The starting design was a 125-residue nanobody that sat against a largely helical patch of the bacterial protein Gph2, touching it with all three CDR loops.

Target sequence: MRTLFLDLDGTLTDPAPGIAACFVHAAHVLGHGSIGLAEVRRFIGPPLREAFAEILATRDSVRIEEAVRVYRERFGTLGLFENSVYPGVPEALAQLRQAGHGLCLVTSKAAVYAERIIDHFGLRSHVPRVYGAELSGERSTKAELIAHALERESLTPADACMIGDREHDVLGAKAHGLVAIGVTWGYGSRAELETAGADRIVDTLEELVLAVRALRETRGRAAR

Starting nanobody: QVQLVESGGGSVQAGGSLRLSCAASGTTYGIFNMGWFRQAPGKEREGVAALHAVSLRTYYADSVKGRFTVSLDNAKNTVYLQMNSLKPEDTALYYCAASEIPVGGGFSERDANYWGQGTQVTVSA

Modelled complex:
Amino acid sequence: MRTLFLDLDGTLTDPAPGIAACFVHAAHVLGHGSIGLAEVRRFIGPPLREAFAEILATRDSVRIEEAVRVYRERFGTLGLFENSVYPGVPEALAQLRQAGHGLCLVTSKAAVYAERIIDHFGLRSHVPRVYGAELSGERSTKAELIAHALERESLTPADACMIGDREHDVLGAKAHGLVAIGVTWGYGSRAELETAGADRIVDTLEELVLAVRALRETRGRAAR
Amino acid sequence: QVQLVESGGGSVQAGGSLRLSCAASGTTYGIFNMGWFRQAPGKEREGVAALHAVSLRTYYADSVKGRFTVSLDNAKNTVYLQMNSLKPEDTALYYCAASEIPVGGGFSERDANYWGQGTQVTVSA
Repeated sequence: MRTLFLDLDGTLTDPAPGIAACFVHAAHVLGHGSIGLAEVRRFIGPPLREAFAEILATRDSVRIEEAVRVYRERFGTLGLFENSVYPGVPEALAQLRQAGHGLCLVTSKAAVYAERIIDHFGLRSHVPRVYGAELSGERSTKAELIAHALERESLTPADACMIGDREHDVLGAKAHGLVAIGVTWGYGSRAELETAGADRIVDTLEELVLAVRALRETRGRAAR
Repeated sequence: QVQLVESGGGSVQAGGSLRLSCAASGTTYGIFNMGWFRQAPGKEREGVAALHAVSLRTYYADSVKGRFTVSLDNAKNTVYLQMNSLKPEDTALYYCAASEIPVGGGFSERDANYWGQGTQVTVSA
């Protein structure tokens, strides 16, 4: 494994304050009543339009786009920075780079926002390339984003590993035959990661670094 | 309007334990942050422990790390402070604080919109 594909939300950064506030804001503005803060957790990670399709119980693209617009009015100014880096992330990224891995962000978040977040937290030097959704909603599933990243990086599935906290990270990776490492410090449960078929599940950033090393050694010896 | 009701204060010998609770009610937008602050006689109020209601991340003052634990019951909008290995220096008026406006990191006094009346904790030598 030469290159690591990293999720952003729930993997490198904890976006919950901003995302939750923006969902609550959108629900309030649209007259849908309150969204429970515990309930919001399951919408951290999936594409935004899919979240609103479920929240609004609709497939009406006009209604979904209105919700996205209202969400983004707050997100682009306040929510983006109501965020934090998980402790130890910069150090872990540095260790992975020093081991010779390329690092790319592969996120369902719109690329323009993911770029701003990476720059805001000073993570760009570790993770120079960002593969995120278009604002239009194009390329928003993890499988689509992984396909795009593989193409742009000129990688085969054997050359890359997906690292994320949610089942869609694992499922998207497995759809392309990538190794998938699930992390438990984000918003997915261990059970959802297991059911999705993660090749490894780790509880700490130290364990992540060790798991990547172990998988590289095994696959490097076998694959050449 | 958000109201915070504290309970659990009292007197204890050094080395003892107390558990504080703070129930929030009256929120329109949800309580994003809840935490505990304390003010000893003649001192400025300081943050003790806090958490975020969605991320469940916790923050502690260095002076209480390893001894105090903050936790949340989301269903009841209630935050708890378990205080173990209490020291005379922990003697203070303890305040619950909350915000309907999230912050991306720790929860400071400036971030708090709502305050409880305070509950006294006294630790004898």

Structures and outcomes were all computed, so every statement about binding is a prediction from a modeled interface. Residues are numbered sequentially along each chain, not by an antibody scheme.

In CDR1, Phe32 lay against the target's Ala20, Ala21, Val24 and Leu37, and Tyr29 against its His28. In CDR2, His52 met target Pro17, while Val54 touched target Ala16, Ala20 and Leu37 and made a backbone hydrogen bond to Arg41. Binder Arg57 formed a salt bridge with target Asp14 and a hydrogen bond to Ser84. In CDR3, Pro102 rested on target Pro17, Ala21 and Glu82, and the Gly104 backbone bonded to target Ser84. This design was the first reference, the best so far, on which each mutant was built and against which it was judged.

The Ile31Thr, Glu100Arg, Pro102Val mutant greatly underperformed in silico and could not be placed reliably on the target. Only Pro102 had been well engaged: Ile31 had grazed target Leu37, and Glu100 had no steady partner. The charge reversal or the loss of proline's rigidity may have disturbed CDR3, but the effects could not be separated.

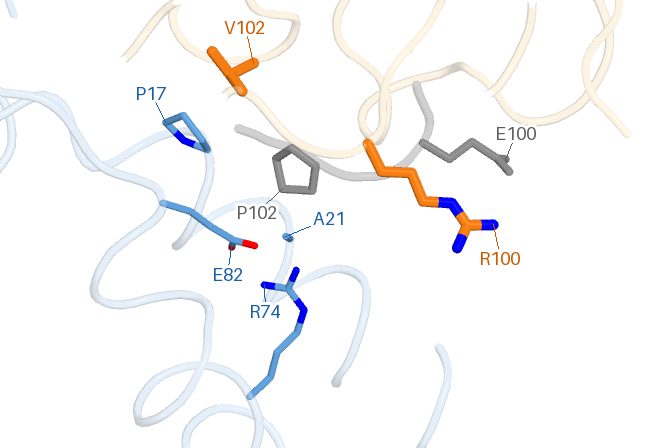
Pro102Val and Glu100Arg, overlaid on the reference pose near target Pro17, Ala21, Arg74 and Glu82, with old side chains gray, new ones orange and target residues blue. These views use one predicted model apiece and draw its polar contacts as dashes; some don't hold up in repeat predictions, and the text doesn't count them.

Tyr29Pro, His52Tyr, Pro102Arg and Gly104Ile together were predicted to diminish binding sharply, and no dependable pose emerged. All four original residues had touched the target. A long, charged arginine may have been ill suited to the nonpolar surface of target Pro17 and Ala21, even with Glu82 nearby.

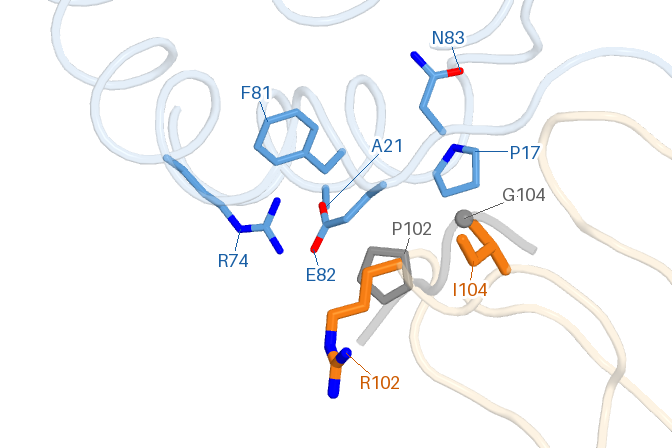
Pro102Arg and Gly104Ile near target Pro17, Ala21, Arg74 and Glu82.

Tyr29Trp with Ile31Thr outperformed the reference in silico and replaced it. Trp29 kept tyrosine's contact with target His28 and also reached Val24 and Ser34, plausibly through its larger ring system. Thr31, like isoleucine, only brushed target Leu37. CDR2 settled closer, with Ala53, Val54 and Leu56 gaining contacts to target Leu37, Val40 and Arg41, respectively. Meanwhile, Pro102 left target Pro17, and Gly104 lost its hydrogen bond.

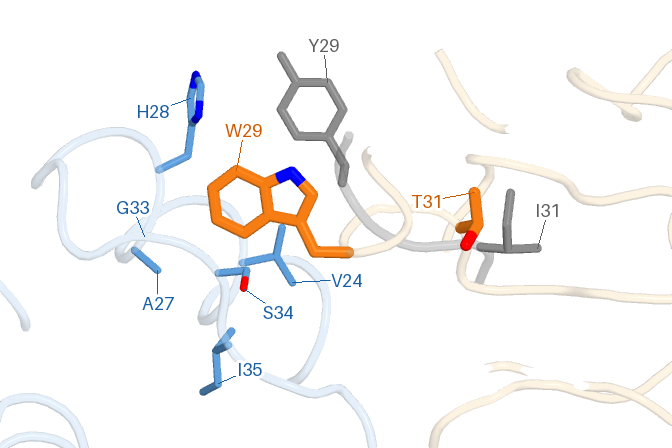
Tyr29Trp and Ile31Thr near target Val24, His28 and Ser34.

The Phe32Leu, Arg57Lys, Val103Pro mutant was far inferior by the score, with no trustworthy pose. Leucine offered less surface than phenylalanine to the target's hydrophobic patch. Lysine kept the charge but may not have reproduced arginine's bonds to target Asp14 and Ser84, and proline constrained the backbone where Val103 had met target Glu82.

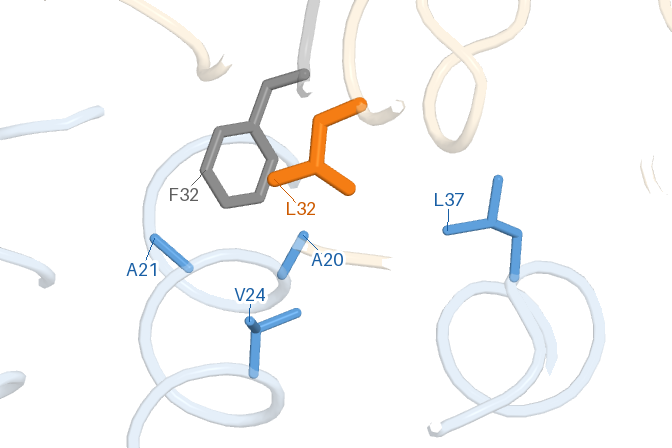
Phe32Leu beside target Ala20, Ala21, Val24 and Leu37.

Combining Ser55Arg, Leu56Phe and Pro102Gly was expected to hurt badly, and the binder's placement became uncertain. Ser55 had bonded through its backbone to target Arg41, and Leu56 had leaned on the same residue, so the new arginine may have brought like charges together. Glycine removed the side chain that had covered target Ala21 and Glu82.

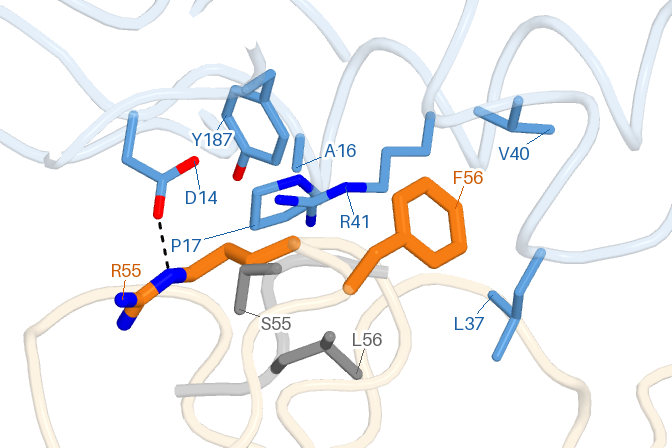
Leu56Phe and Ser55Arg near target Asp14, Val40 and Arg41.

Gly30Leu, Asn33Phe, Ala53Arg and Pro102Val were together predicted to boost binding, and this mutant became the reference. Val102 retained target Ala21 and Glu82 and recovered Pro17, which neighboring Val103 now touched too. A compact, branched side chain apparently suited this spot, so valine alone was unlikely to explain the first mutant's result. Arg53 lay on target Leu37 as alanine had, Leu30 grazed target Val24, and position 33 still had no steady partner. The gain came although Trp29 lost target Val24 and His28, and Val54 lost target Val40.

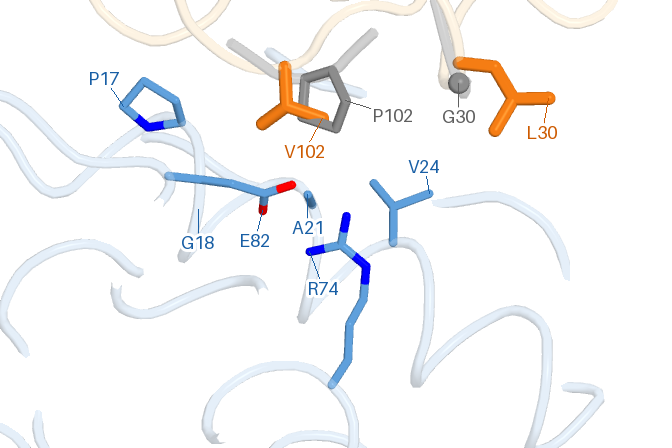
Pro102Val and Gly30Leu near target Pro17, Ala21, Val24 and Glu82.

With His52Phe, Arg53Met and Arg57Tyr, the design underperformed heavily in silico and lacked a reliable pose. Phenylalanine removed histidine's polar nitrogens beside target Pro17, and methionine replaced the arginine on target Leu37. Arg57 had by then only skimmed target Asp14 and Tyr86, so a broken salt bridge was an unlikely cause.

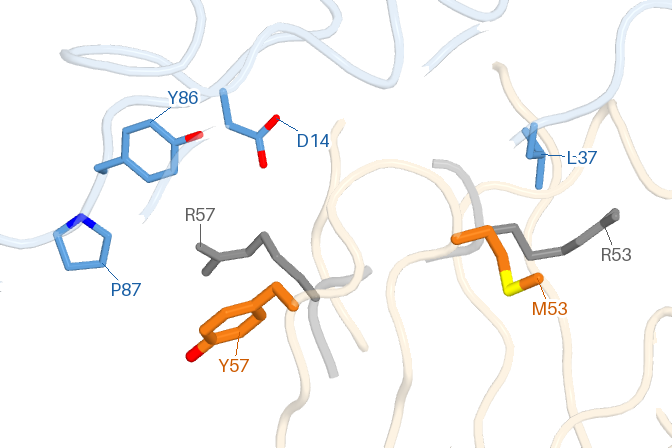
Arg57Tyr and Arg53Met near target Asp14, Leu37 and Tyr86.

The Leu30Pro, Ser55Gly pair was markedly inferior by the score, again without a settled pose. Contacts explained little, since Leu30 had only grazed target Val24, and Ser55 target Asp14, Arg41 and Tyr187. Proline restricts a backbone and glycine loosens it, so altered loop shapes were a possible cause.

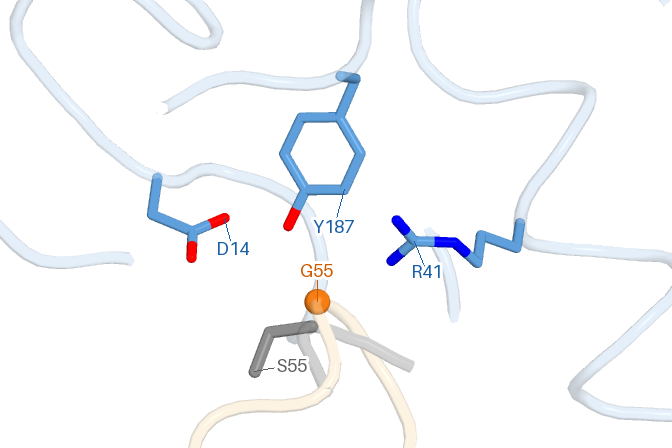
Ser55Gly, overlaid on the reference pose near target Asp14, Arg41 and Tyr187.

A mutant carrying Phe32Leu, Ser55Arg, Leu56Phe and Val103Ala was predicted to diminish binding greatly and found no convincing position. It again removed the aromatic ring from the hydrophobic patch and put an arginine near target Arg41. Alanine also shortened the side chain that had touched target Pro17 and Glu82.

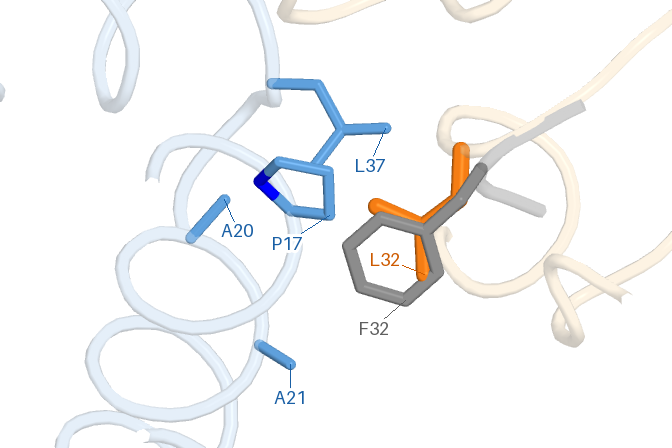
Phe32Leu, overlaid on the reference pose near target Ala20, Ala21 and Leu37.

Gly105Pro, Phe107Leu and Glu109Pro were jointly expected to help, and were carried into a new reference. None of these positions contacted the target steadily, before or after. Elsewhere, Val54 regained target Val40 and Arg57 bonded to target Ser84 again, while Val103 lost target Pro17. The prolines may have steadied CDR3, though any such effect was indirect.

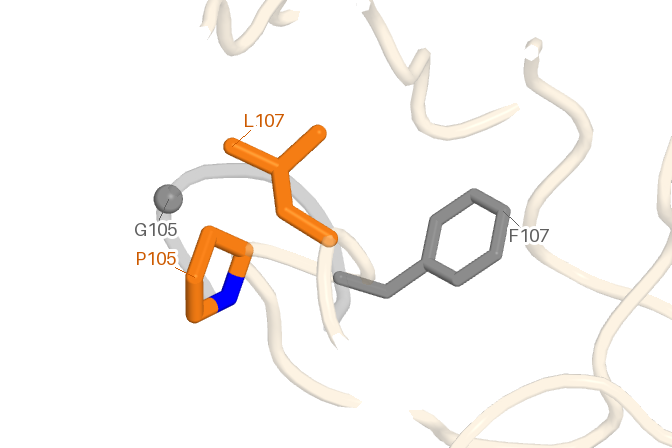
Gly105Pro and Phe107Leu, with no target residue close enough to be drawn.

The Trp29Tyr, Ile101Leu, Val102Ile, Gly104Leu mutant underperformed in silico. Tyr29 kept tryptophan's contact with target Ser34 and added Val24, Ile102 had the same partners as valine, and positions 101 and 104 stayed clear of the target. The only lost contact was the hydrogen bond from Arg57 to target Ser84, which may have outweighed the added packing.

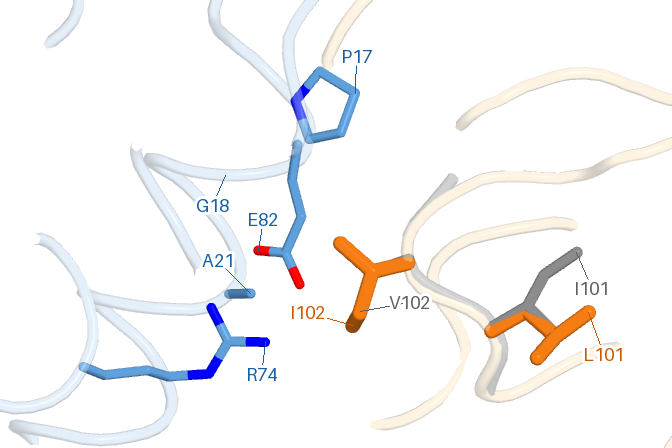
Val102Ile and Ile101Leu near target Pro17, Ala21 and Glu82.

His52Glu, Arg53Leu, Val102Arg and Val103Ser were expected to hurt severely as a set, and left the pose unresolved. His52 and Val102 had both rested on target Pro17, and charged replacements were probably costly to bury there. Leucine replaced the arginine on target Leu37, and serine offered target Glu82 less packing surface than Val103 had.

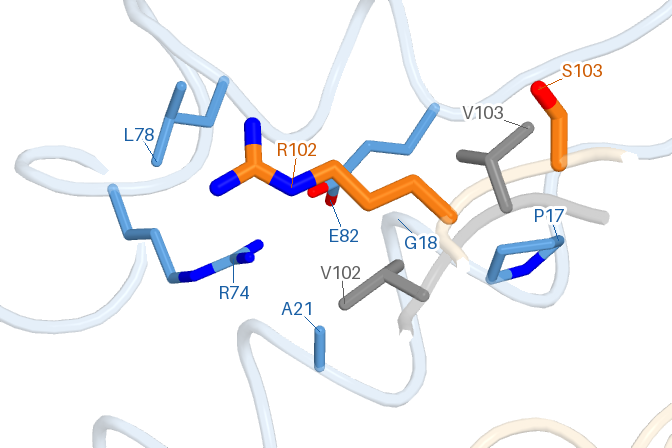
Val102Arg and Val103Ser near target Pro17, Ala21, Arg74 and Glu82.

The Phe32Met, His52Ser, Val54Phe mutant was much inferior by the score and could not be positioned with confidence. Methionine and serine removed rings from the center of the interface. Val54 had nestled among target Ala16, Ala20, Leu37 and Val40, where phenylalanine was possibly too bulky.

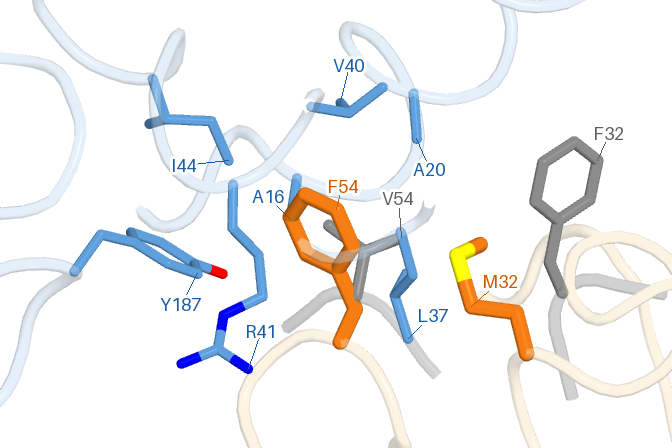
Val54Phe and Phe32Met near target Ala16, Ala20, Leu37 and Val40.

Leu30Tyr, Phe32Tyr and Val102Leu were predicted to diminish binding steeply, although this mutant kept a pose. Tyr30 lay more firmly on target Val24 than leucine had, but Tyr32 lost that residue, and Leu102 lost target Pro17. The added hydroxyl at 32 may have fitted the nonpolar patch poorly, and leucine, branching farther from the backbone, may have missed valine's fit.

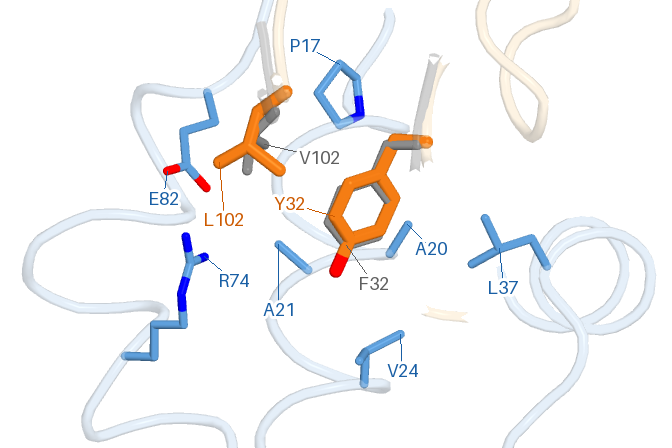
Phe32Tyr and Val102Leu near target Pro17, Ala21, Val24 and Leu37.

The best design overall carried Tyr29Trp, Gly30Leu, Ile31Thr, Asn33Phe, Ala53Arg, Pro102Val, Gly105Pro, Phe107Leu and Glu109Pro. It far outperformed the start in silico, with a confidently modeled interface.

Final nanobody: QVQLVESGGGSVQAGGSLRLSCAASGTTWLTFFMGWFRQAPGKEREGVAALHRVSLRTYYADSVKGRFTVSLDNAKNTVYLQMNSLKPEDTALYYCAASEIVVGPGLSPRDANYWGQGTQVTVSA

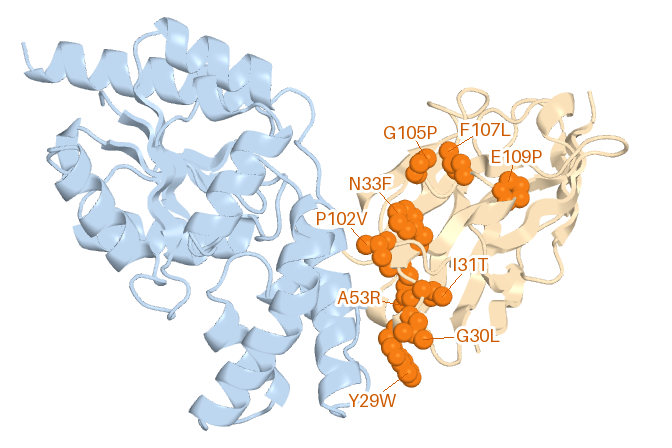
The final complex, with the target pale blue, the binder pale orange and side chains that differ from the start as orange spheres.

For this target, the predictions favored close, mostly nonpolar coverage of the surface from Ala16 to Val24 and around Leu37. On the binder, that meant phenylalanine at 32, a small branched valine at both 54 and 102, and histidine at 52 against target Pro17. Around this core, Trp29 met target Ser34, Arg53 and Leu56 lay on target Leu37 and Arg41, Val103 met target Glu82, and framework Asn74 touched target Ala38. Hydrogen bonds ran from the Val54 backbone to target Arg41 and from Arg57 to target Ser84, while the starting salt bridge was absent.

The predictions disfavored every mutant that replaced Phe32, His52 or Arg57, changed Ser55, or put arginine, glycine or a larger aliphatic residue at 102. Prolines accompanied a gain at 105 and 109, away from the target, but losses at 29, 30 and 103, which touched it. Because mutations always came in groups, these preferences remained inferences about each position.